# Nanobody substitutions against a DUF2325 domain-containing protein

The target is a DUF2325 domain-containing protein from Rhodocyclales: MEGFDMQAVIVGADRIEGIRSEILRVADQFGIKAIDHWTGRKASESRRQLSRRTGLVVFMCDRANHMLMRNVRKQAEELGIPMVFCRHSATEVRERLDDLSCVRCASQGTATVLRKS

Starting nanobody, numbered sequentially along the chain: QLQLVESGGGLVQAGGSLRLSCTASGSSNVMGWFRQGPGKEREFVASIVVKSGFTYYVDSVKGRFTISRDNAKNTLYLQMNSLKSEDTAVYYCAAGKSRGVNSFAHWGKGTRVTVSS

The two are predicted to dock like this:
């Protein structure tokens, strides 16, 4: 079965092995085939553009500049891309990704909301 | 609260065409179609970002299915051409904030499509 050819983008931090692992855990649900990493340290990156093939953004809000954060958030809204904002913590990323993942959707098959704040 | 009502399902010969409709009682950022075939898990078919008009398709329907929306009627469409037996499924309209499957908070009851050979 061929899935979507989408990518995930991790924004922020230098060391992202734990974050990458959490994305791979849910990759099939988002059609993710590749993971890109933007360190977010340079001001010139504040204008960086998300691809239409972006299926997920994980933004380390404690490790990237504020202008990039605003730009990425705006683009994700315009493209309908699911986005997680959290600290550089694999545990927090896992929790946020679980909020986006369907835990019970397959068993219900109808208009059931399994995740609420 | 947001209500989604599908229509247009039915029996059609392989190679034929069918258009599904979904009327929404309110607004959302993303609308889409999912389907569940006999004995299979629900799968993504197509989605549209309402404001921007960007569309996304599962590979198996690209070139055959077209998602669109009538802004004035708040109605989502799925034009299905060159139908195949594997397209047989209950088709669900869904609405949410982003393209992730768990981000679709509202679901219709579904409309049945049967493609005979």
């Amino acid at each position: 079965m061929e899935g979507f050819d989408m990518q995930a983008v991790i924004v922020g931090a230098d060391r992202i092995e734990g974050i990458r692992s959490e994305i791979l855990r849910v990759a099939d649900q988002f059609g993710i085939k590749a993971i890109d990493h933007w360190t977010g340290r340079k001001a010139s990156e504040s204008r960086r553009q998300l691809s239409r093939r972006t299926g997920l953004v994980v933004f380390m809000c404690d490790r990237a500049n504020h202008m990039l954060m605003r730009n990425v958030r705006k683009q994700a809204e315009e493209l309908g891309i699911p986005m997680v904002f959290c600290r550089h913590s694999a545990t927090e990323v896992r929790e946020r990704l679980d909020d986006l993942s369907c835990v019970r959707c397959a068993s219900q098959g109808t208009a059931t909301v399994l995740r609420k704040s | 609260q947001l209500q989604l009502v599908e229509s247009g399902g039915g029996l059609v010969q392989a190679g034929g065409s069918l258009r599904l409709s979904c009327t929404a009682s309110g607004s959302s950022n993303v609308m889409g179609w999912f389907r569940q075939g006999p004995g299979k898990e629900r799968e993504f078919v197509a989605s549209i970002v309402v404001k921007s008009g960007f569309t996304y398709y599962v590979d198996s329907v690209k070139g055959r299915f077209t998602i669109s929306r009538d802004n004035a009627k708040n109605t989502l469409y799925l034009q299905m051409n060159s139908l195949k037996s594997e397209d047989t499924a209950v088709y669900y309209c869904a609405a949410g904030k982003s393209r992730g499957v768990n981000s679709f908070a509202h679901w219709g009851k579904g409309t049945r499509v049967t493609v005979s050979s």

All structures and binding outcomes here come from computation, and none has been measured.

## Design 1: R99L

Problem: What does R99L, in the binder's CDR3 loop, do to the starting design?

Solution: It ranks lower. The substitution trades a long, positively charged side chain for a shorter hydrophobic one. Neither version can be placed reliably on the target, so no contacts explain the difference. The start remains the running best.

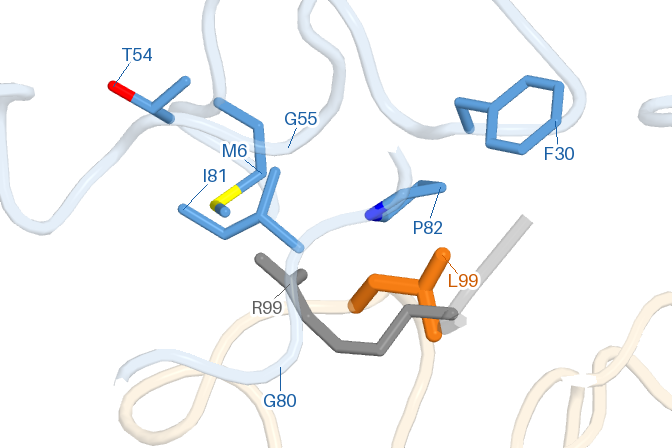
R99L, with the old side chain in gray, the new one in orange and target residues, including Met6, Thr54 and Gly80, in blue. Here and below, any dashes link polar atoms that lie close in one sampled model; the description keeps to bonds found in a majority of the models.

## Design 2: S103V

Problem: Further along CDR3, how does S103V compare with the start?

Solution: The substitution is computed to be unfavorable and is dropped. A small hydroxyl-bearing residue becomes branched and nonpolar, but the binding geometry is uncertain both before and after, which leaves the cause open.

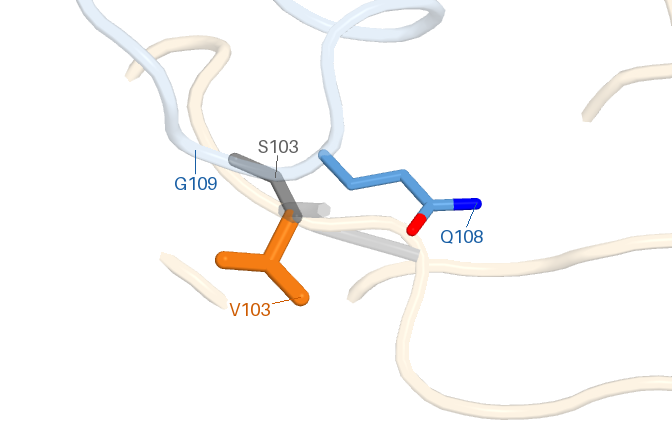
S103V, with the old binder laid onto the new pose, near target Gln108 and Gly109.

## Design 3: G100L

Problem: G100L puts a side chain on a CDR3 glycine. What follows?

Solution: A large predicted gain. The complex now has a well-defined modelled arrangement, in which binder Leu100 rests against target Phe30, Gly55 and Pro82. Leucine plausibly fills a nonpolar patch that glycine cannot reach, and it may also make the loop less flexible. This design becomes the running best.

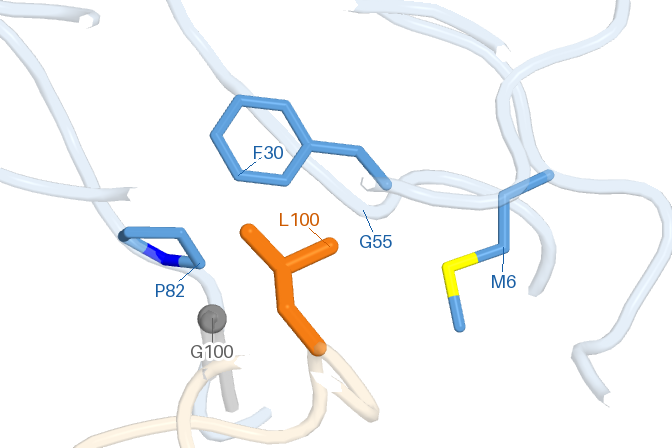
G100L with target Met6, Phe30, Gly55 and Pro82.

## Design 4: L100F

Problem: How does an aromatic ring fare at the same position, with L100F?

Solution: The design is predicted to bind more weakly. Binder Phe100 still meets target Phe30 and Pro82, but exchanges Gly55 for Gln29. The binder shifts, separating its Val49 from target Gly80 and its Asn102 from target Phe30. The larger ring seems to fit only at the expense of other contacts, so leucine stays.

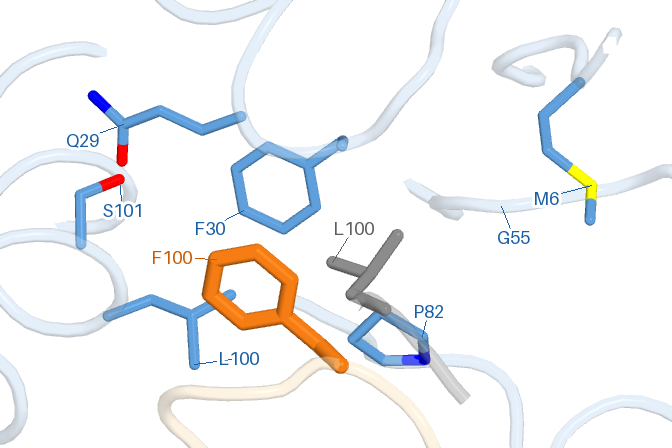
L100F with target Gln29, Phe30, Gly55 and Pro82.

## Design 5: R99P

Problem: What happens when R99P brings a proline into CDR3?

Solution: It ranks far lower and is discarded. In the running best, binder Arg99 lies against target Phe4 and hydrogen-bonds to the backbone of target Arg52 and Thr54, while its own backbone pairs with that of target Gly80. Proline has neither arginine's side-chain donors nor a backbone NH, which may be why the variant finds no dependable placement.

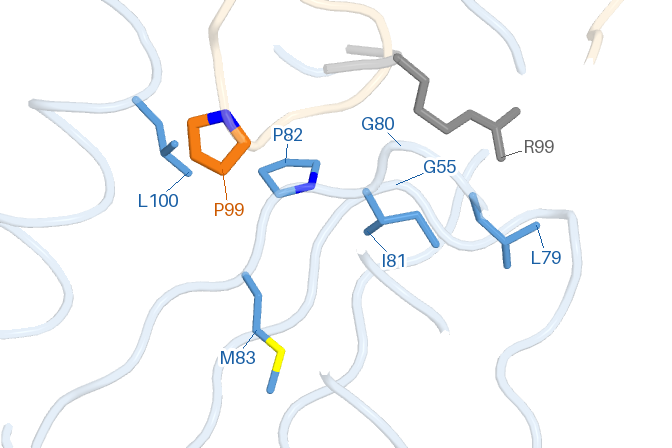
R99P laid onto the earlier design's pose, with target Gly55, Gly80, Ile81 and Pro82.

## Design 6: F54Y/V101F

Problem: F54Y/V101F adds a hydroxyl in CDR2 and a ring in CDR3. What is the net effect?

Solution: Predicted binding is essentially unchanged. Binder Tyr54 keeps phenylalanine's packing against target Arg52 and Leu79 and adds a hydrogen bond to Arg52. Binder Val101 had no lasting contact, whereas Phe101 reaches target Met1, Val113 and Leu114 as the binder moves. Extra contacts need not improve a design, and the pair is not carried forward.

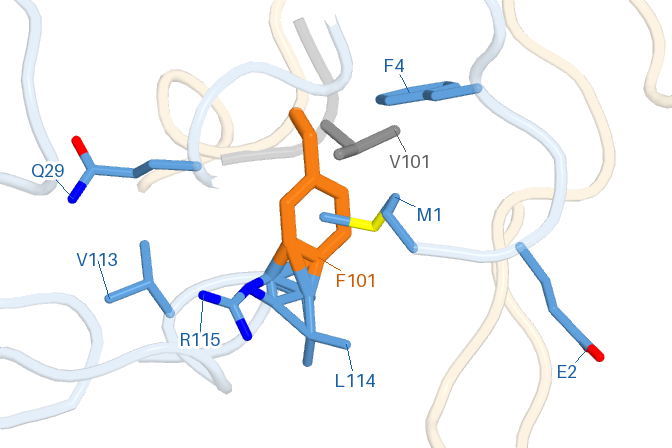
V101F with target Met1, Val113 and Leu114.

## Design 7: R99L

Problem: With binder Leu100 now in place, how does R99L fare?

Solution: It is computed to be strongly unfavorable, and the binder no longer settles into a clear position. Leucine keeps the backbone NH that proline lacked, yet cannot make arginine's side-chain hydrogen bonds to the backbone of target Arg52 and Thr54. Together, the two replacements suggest that the arginine side chain itself matters. Binder Arg99 is retained.

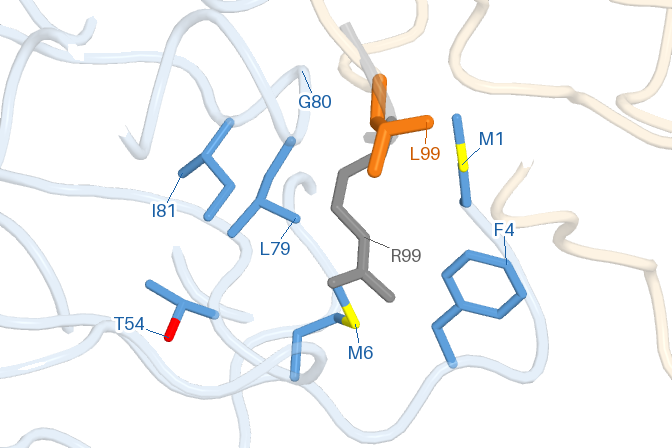
R99L with target Phe4, Met6, Thr54 and Gly80.

## Design 8: V49T/Y56H

Problem: What comes of V49T/Y56H, which places more polar residues at either end of CDR2?

Solution: The result is a large predicted loss, with no trustworthy model of the complex. In the running best, binder Val49 touches target Leu79 and Gly80, while binder Tyr56 leans on target Phe4 and Leu79 and hydrogen-bonds to the Leu79 backbone. Threonine may be too polar here and histidine too short, but this design cannot separate their effects. Both are dropped.

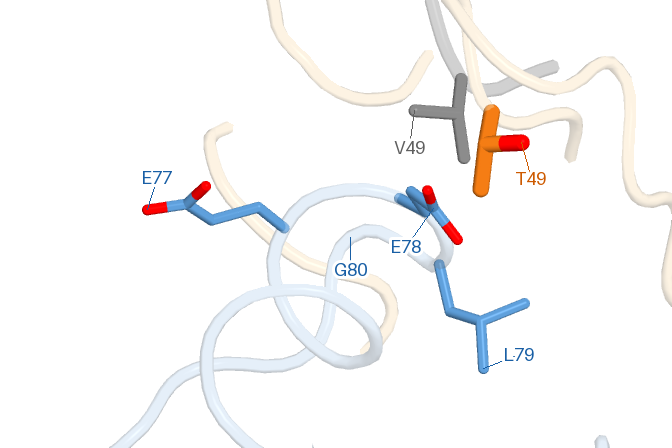
V49T with target Glu77, Glu78, Leu79 and Gly80.

## Design 9: V101P

Problem: V101P places a proline just after binder Leu100. How does it rank?

Solution: It ranks higher. Valine had no persistent partner on the target, and binder Pro101 only grazes target Met6 and Phe30 in a shifted pose. Such light contact hardly explains the result. Proline restricts the backbone, so it may hold CDR3 in a shape that suits the site. V101P joins G100L in the running best.

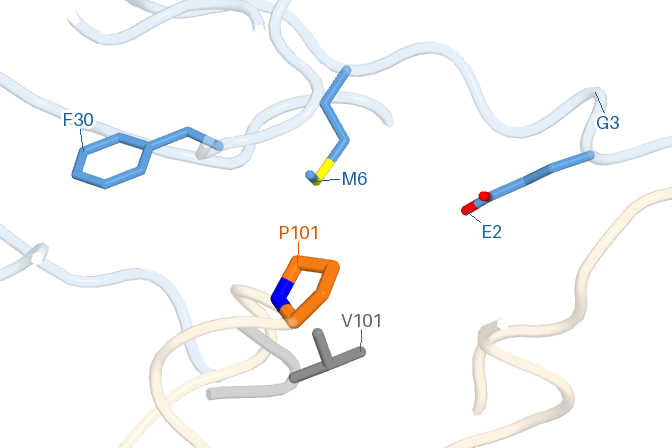
V101P with target Glu2, Gly3, Met6 and Phe30.

## Design 10: K97Q/N102F

Problem: K97Q/N102F removes a charge and adds a ring within CDR3. What is the outcome?

Solution: The design is predicted to bind far more weakly. Beforehand, binder Lys97 contacts target Thr112 and binder Asn102 contacts target Phe30; afterward, the binder cannot be positioned with confidence. The ring may crowd the site, or the lysine may be missed, and neither substitution is tested alone. The running best is unchanged.

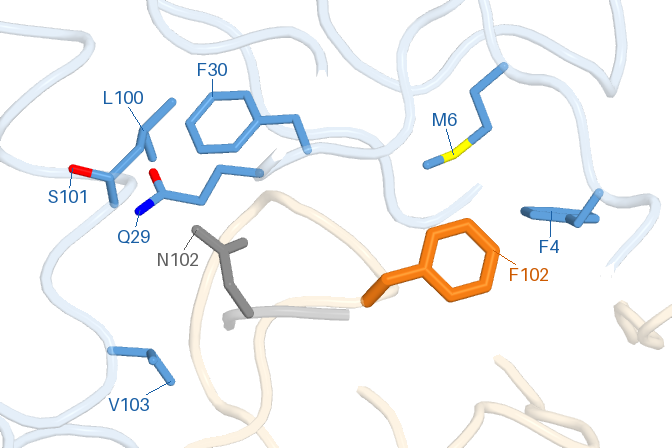
N102F laid onto the earlier design's pose, with target Met6, Gln29, Phe30 and Ser101.

## Design 11: F54Y/N102I

Problem: How does F54Y/N102I, pairing the CDR2 tyrosine with an aliphatic CDR3 residue, compare?

Solution: This design is predicted to bind more tightly. Where binder Asn102 met only target Phe30, Ile102 lies against target Gln29, Phe30 and Ser101, all in helices. The pose adjusts, and binder Leu100 also reaches target Met6. Binder Tyr54 keeps phenylalanine's contact with target Leu79 but loses that with Arg52.

Broader nonpolar packing by isoleucine is a plausible cause, although neither substitution is isolated. Both enter the running best.

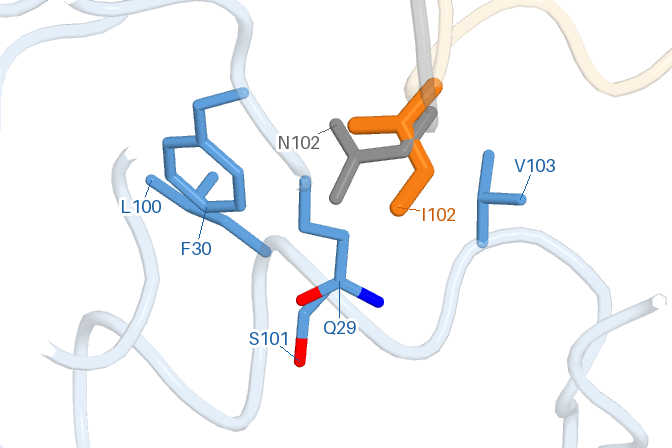
N102I with target Gln29, Phe30 and Ser101.

## Design 12: L100Y

Problem: What does L100Y do in this version of CDR3?

Solution: It brings a large predicted loss. Binder Leu100 sits among target Met6, Phe30, Gly55 and Pro82, whereas the tyrosine variant has no convincing bound arrangement. As with phenylalanine, the ring is probably too bulky, and its hydroxyl may be poorly suited to these nonpolar surroundings. Leucine is kept.

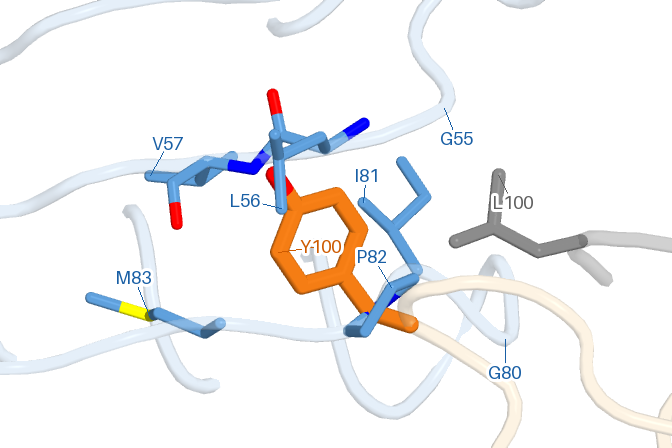
L100Y laid onto the earlier design's pose, with target Gly55, Ile81 and Pro82.

## Design 13: Y56I

Problem: At the edge of CDR2, Y56I swaps an aromatic side chain for an aliphatic one. How does it fare?

Solution: The substitution is computed to be unfavorable and is set aside. Binder Tyr56 both packs against target Leu79 and hydrogen-bonds to its backbone, while Ile56 holds no stable contact. Binder Arg99 also loses touch with target Met6. Hydrophobicity alone appears insufficient without tyrosine's reach and hydroxyl.

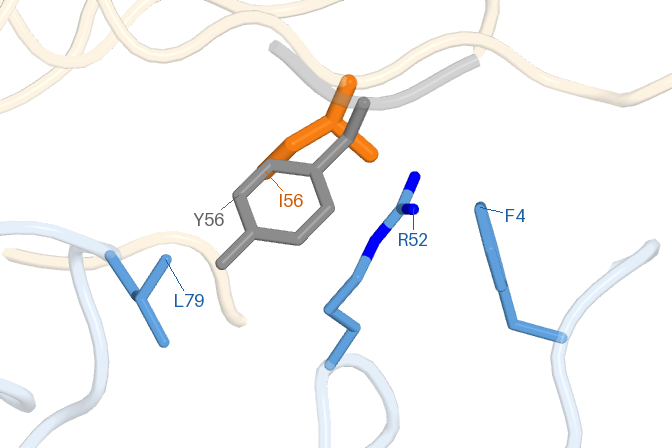
Y56I with target Phe4, Arg52 and Leu79.

## Design 14: L100G

Problem: L100G restores the starting glycine while keeping the other substitutions. What results?

Solution: The design ranks far lower and loses its well-defined pose. Glycine has no side chain to offer target Met6, Phe30, Gly55 and Pro82. The other substitutions evidently cannot make up for binder Leu100, which supports its role as an anchor, and it stays.

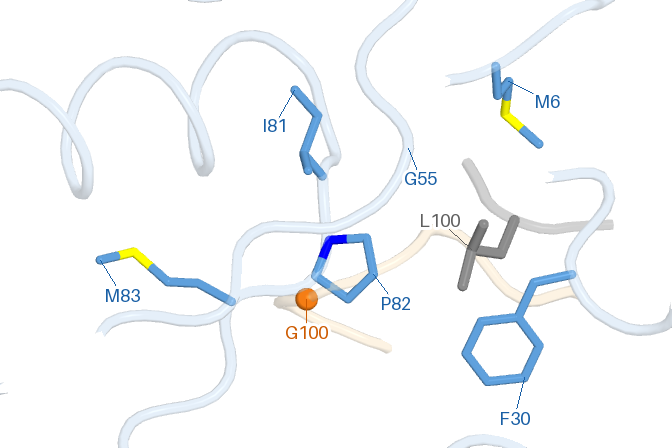
L100G laid onto the earlier design's pose, with target Met6, Phe30, Gly55 and Pro82.

## Design 15: S103V

Problem: How does S103V behave when made in the running best?

Solution: Binding is predicted to be much weaker, and the binder's placement becomes uncertain. Binder Ser103 makes no consistent contact with the target, so the contacts do not explain this. Since valine also ranks lower in the starting design, serine may support the shape of the loop itself. It is retained.

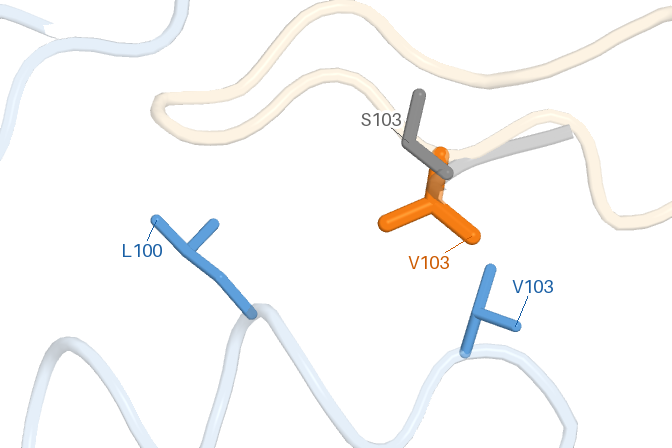
S103V laid onto the earlier design's pose, with the target's Leu100 and Val103.

## Design 16: Y56D

Problem: What is the effect of Y56D, which puts an acidic residue at the edge of CDR2?

Solution: It is computed to be strongly unfavorable. Binder Asp56 keeps neither tyrosine's packing nor its hydrogen bond with target Leu79. The binder shifts, its Val49 leaves target Gly80, and its Arg99 and Leu100 both leave target Met6. A short, charged side chain seems a poor partner for leucine, and a carboxylate cannot donate a hydrogen bond to a backbone carbonyl. Tyrosine stays.

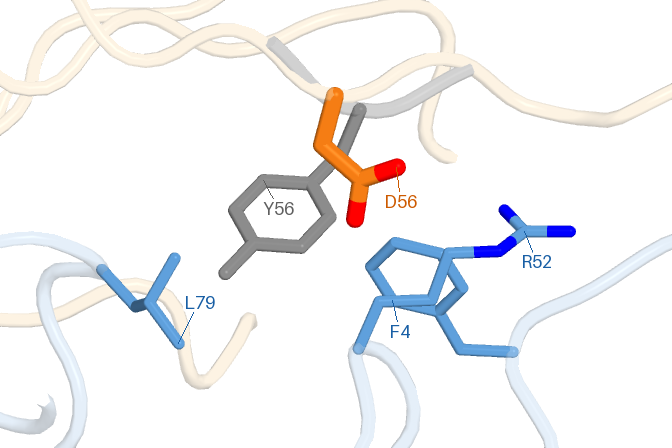
Y56D with target Phe4, Arg52 and Leu79.

## F54Y/G100L/V101P/N102I and what the target wants

The best design overall is design 11, which carries F54Y/G100L/V101P/N102I and ranks far higher than the start, with a confidently predicted interface.

Its sequence: QLQLVESGGGLVQAGGSLRLSCTASGSSNVMGWFRQGPGKEREFVASIVVKSGYTYYVDSVKGRFTISRDNAKNTLYLQMNSLKSEDTAVYYCAAGKSRLPISFAHWGKGTRVTVSS

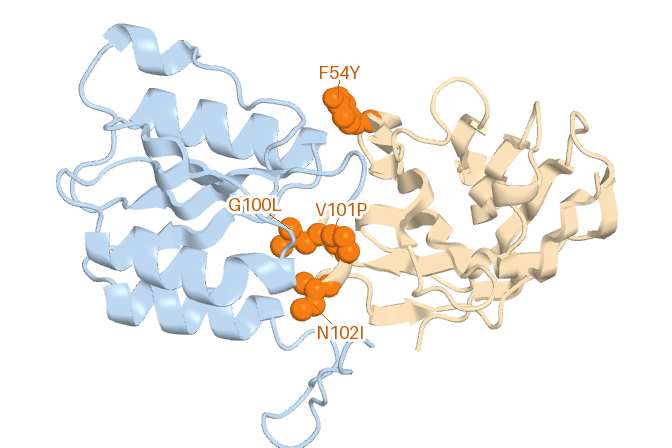
The whole final complex, with the target in pale blue, the binder in pale orange and the side chains that differ from the start as orange spheres.

The predictions favor a CDR3 that combines a fitted hydrophobic anchor with hydrogen bonds to the target's backbone. Leucine is the preferred residue among those tried at binder position 100, facing target Met6, Phe30, Gly55 and Pro82. Next to it, binder Arg99 bonds to the backbone of target Arg52, Thr54 and Gly80. Proline is favored at binder position 101, perhaps for loop shape. Binder Ile102 extends the packing around target Phe30, though its predicted gain is seen only together with F54Y.

Around CDR2, the predictions favor covering target Leu79 with binder Val49, an aromatic residue at position 54 and Tyr56, which supplies both a ring and a hydrogen bond.

They disfavor glycine or aromatic rings at binder position 100, leucine or proline at 99, shorter side chains at 56, valine in place of Ser103, and the pairs V49T/Y56H and K97Q/N102F.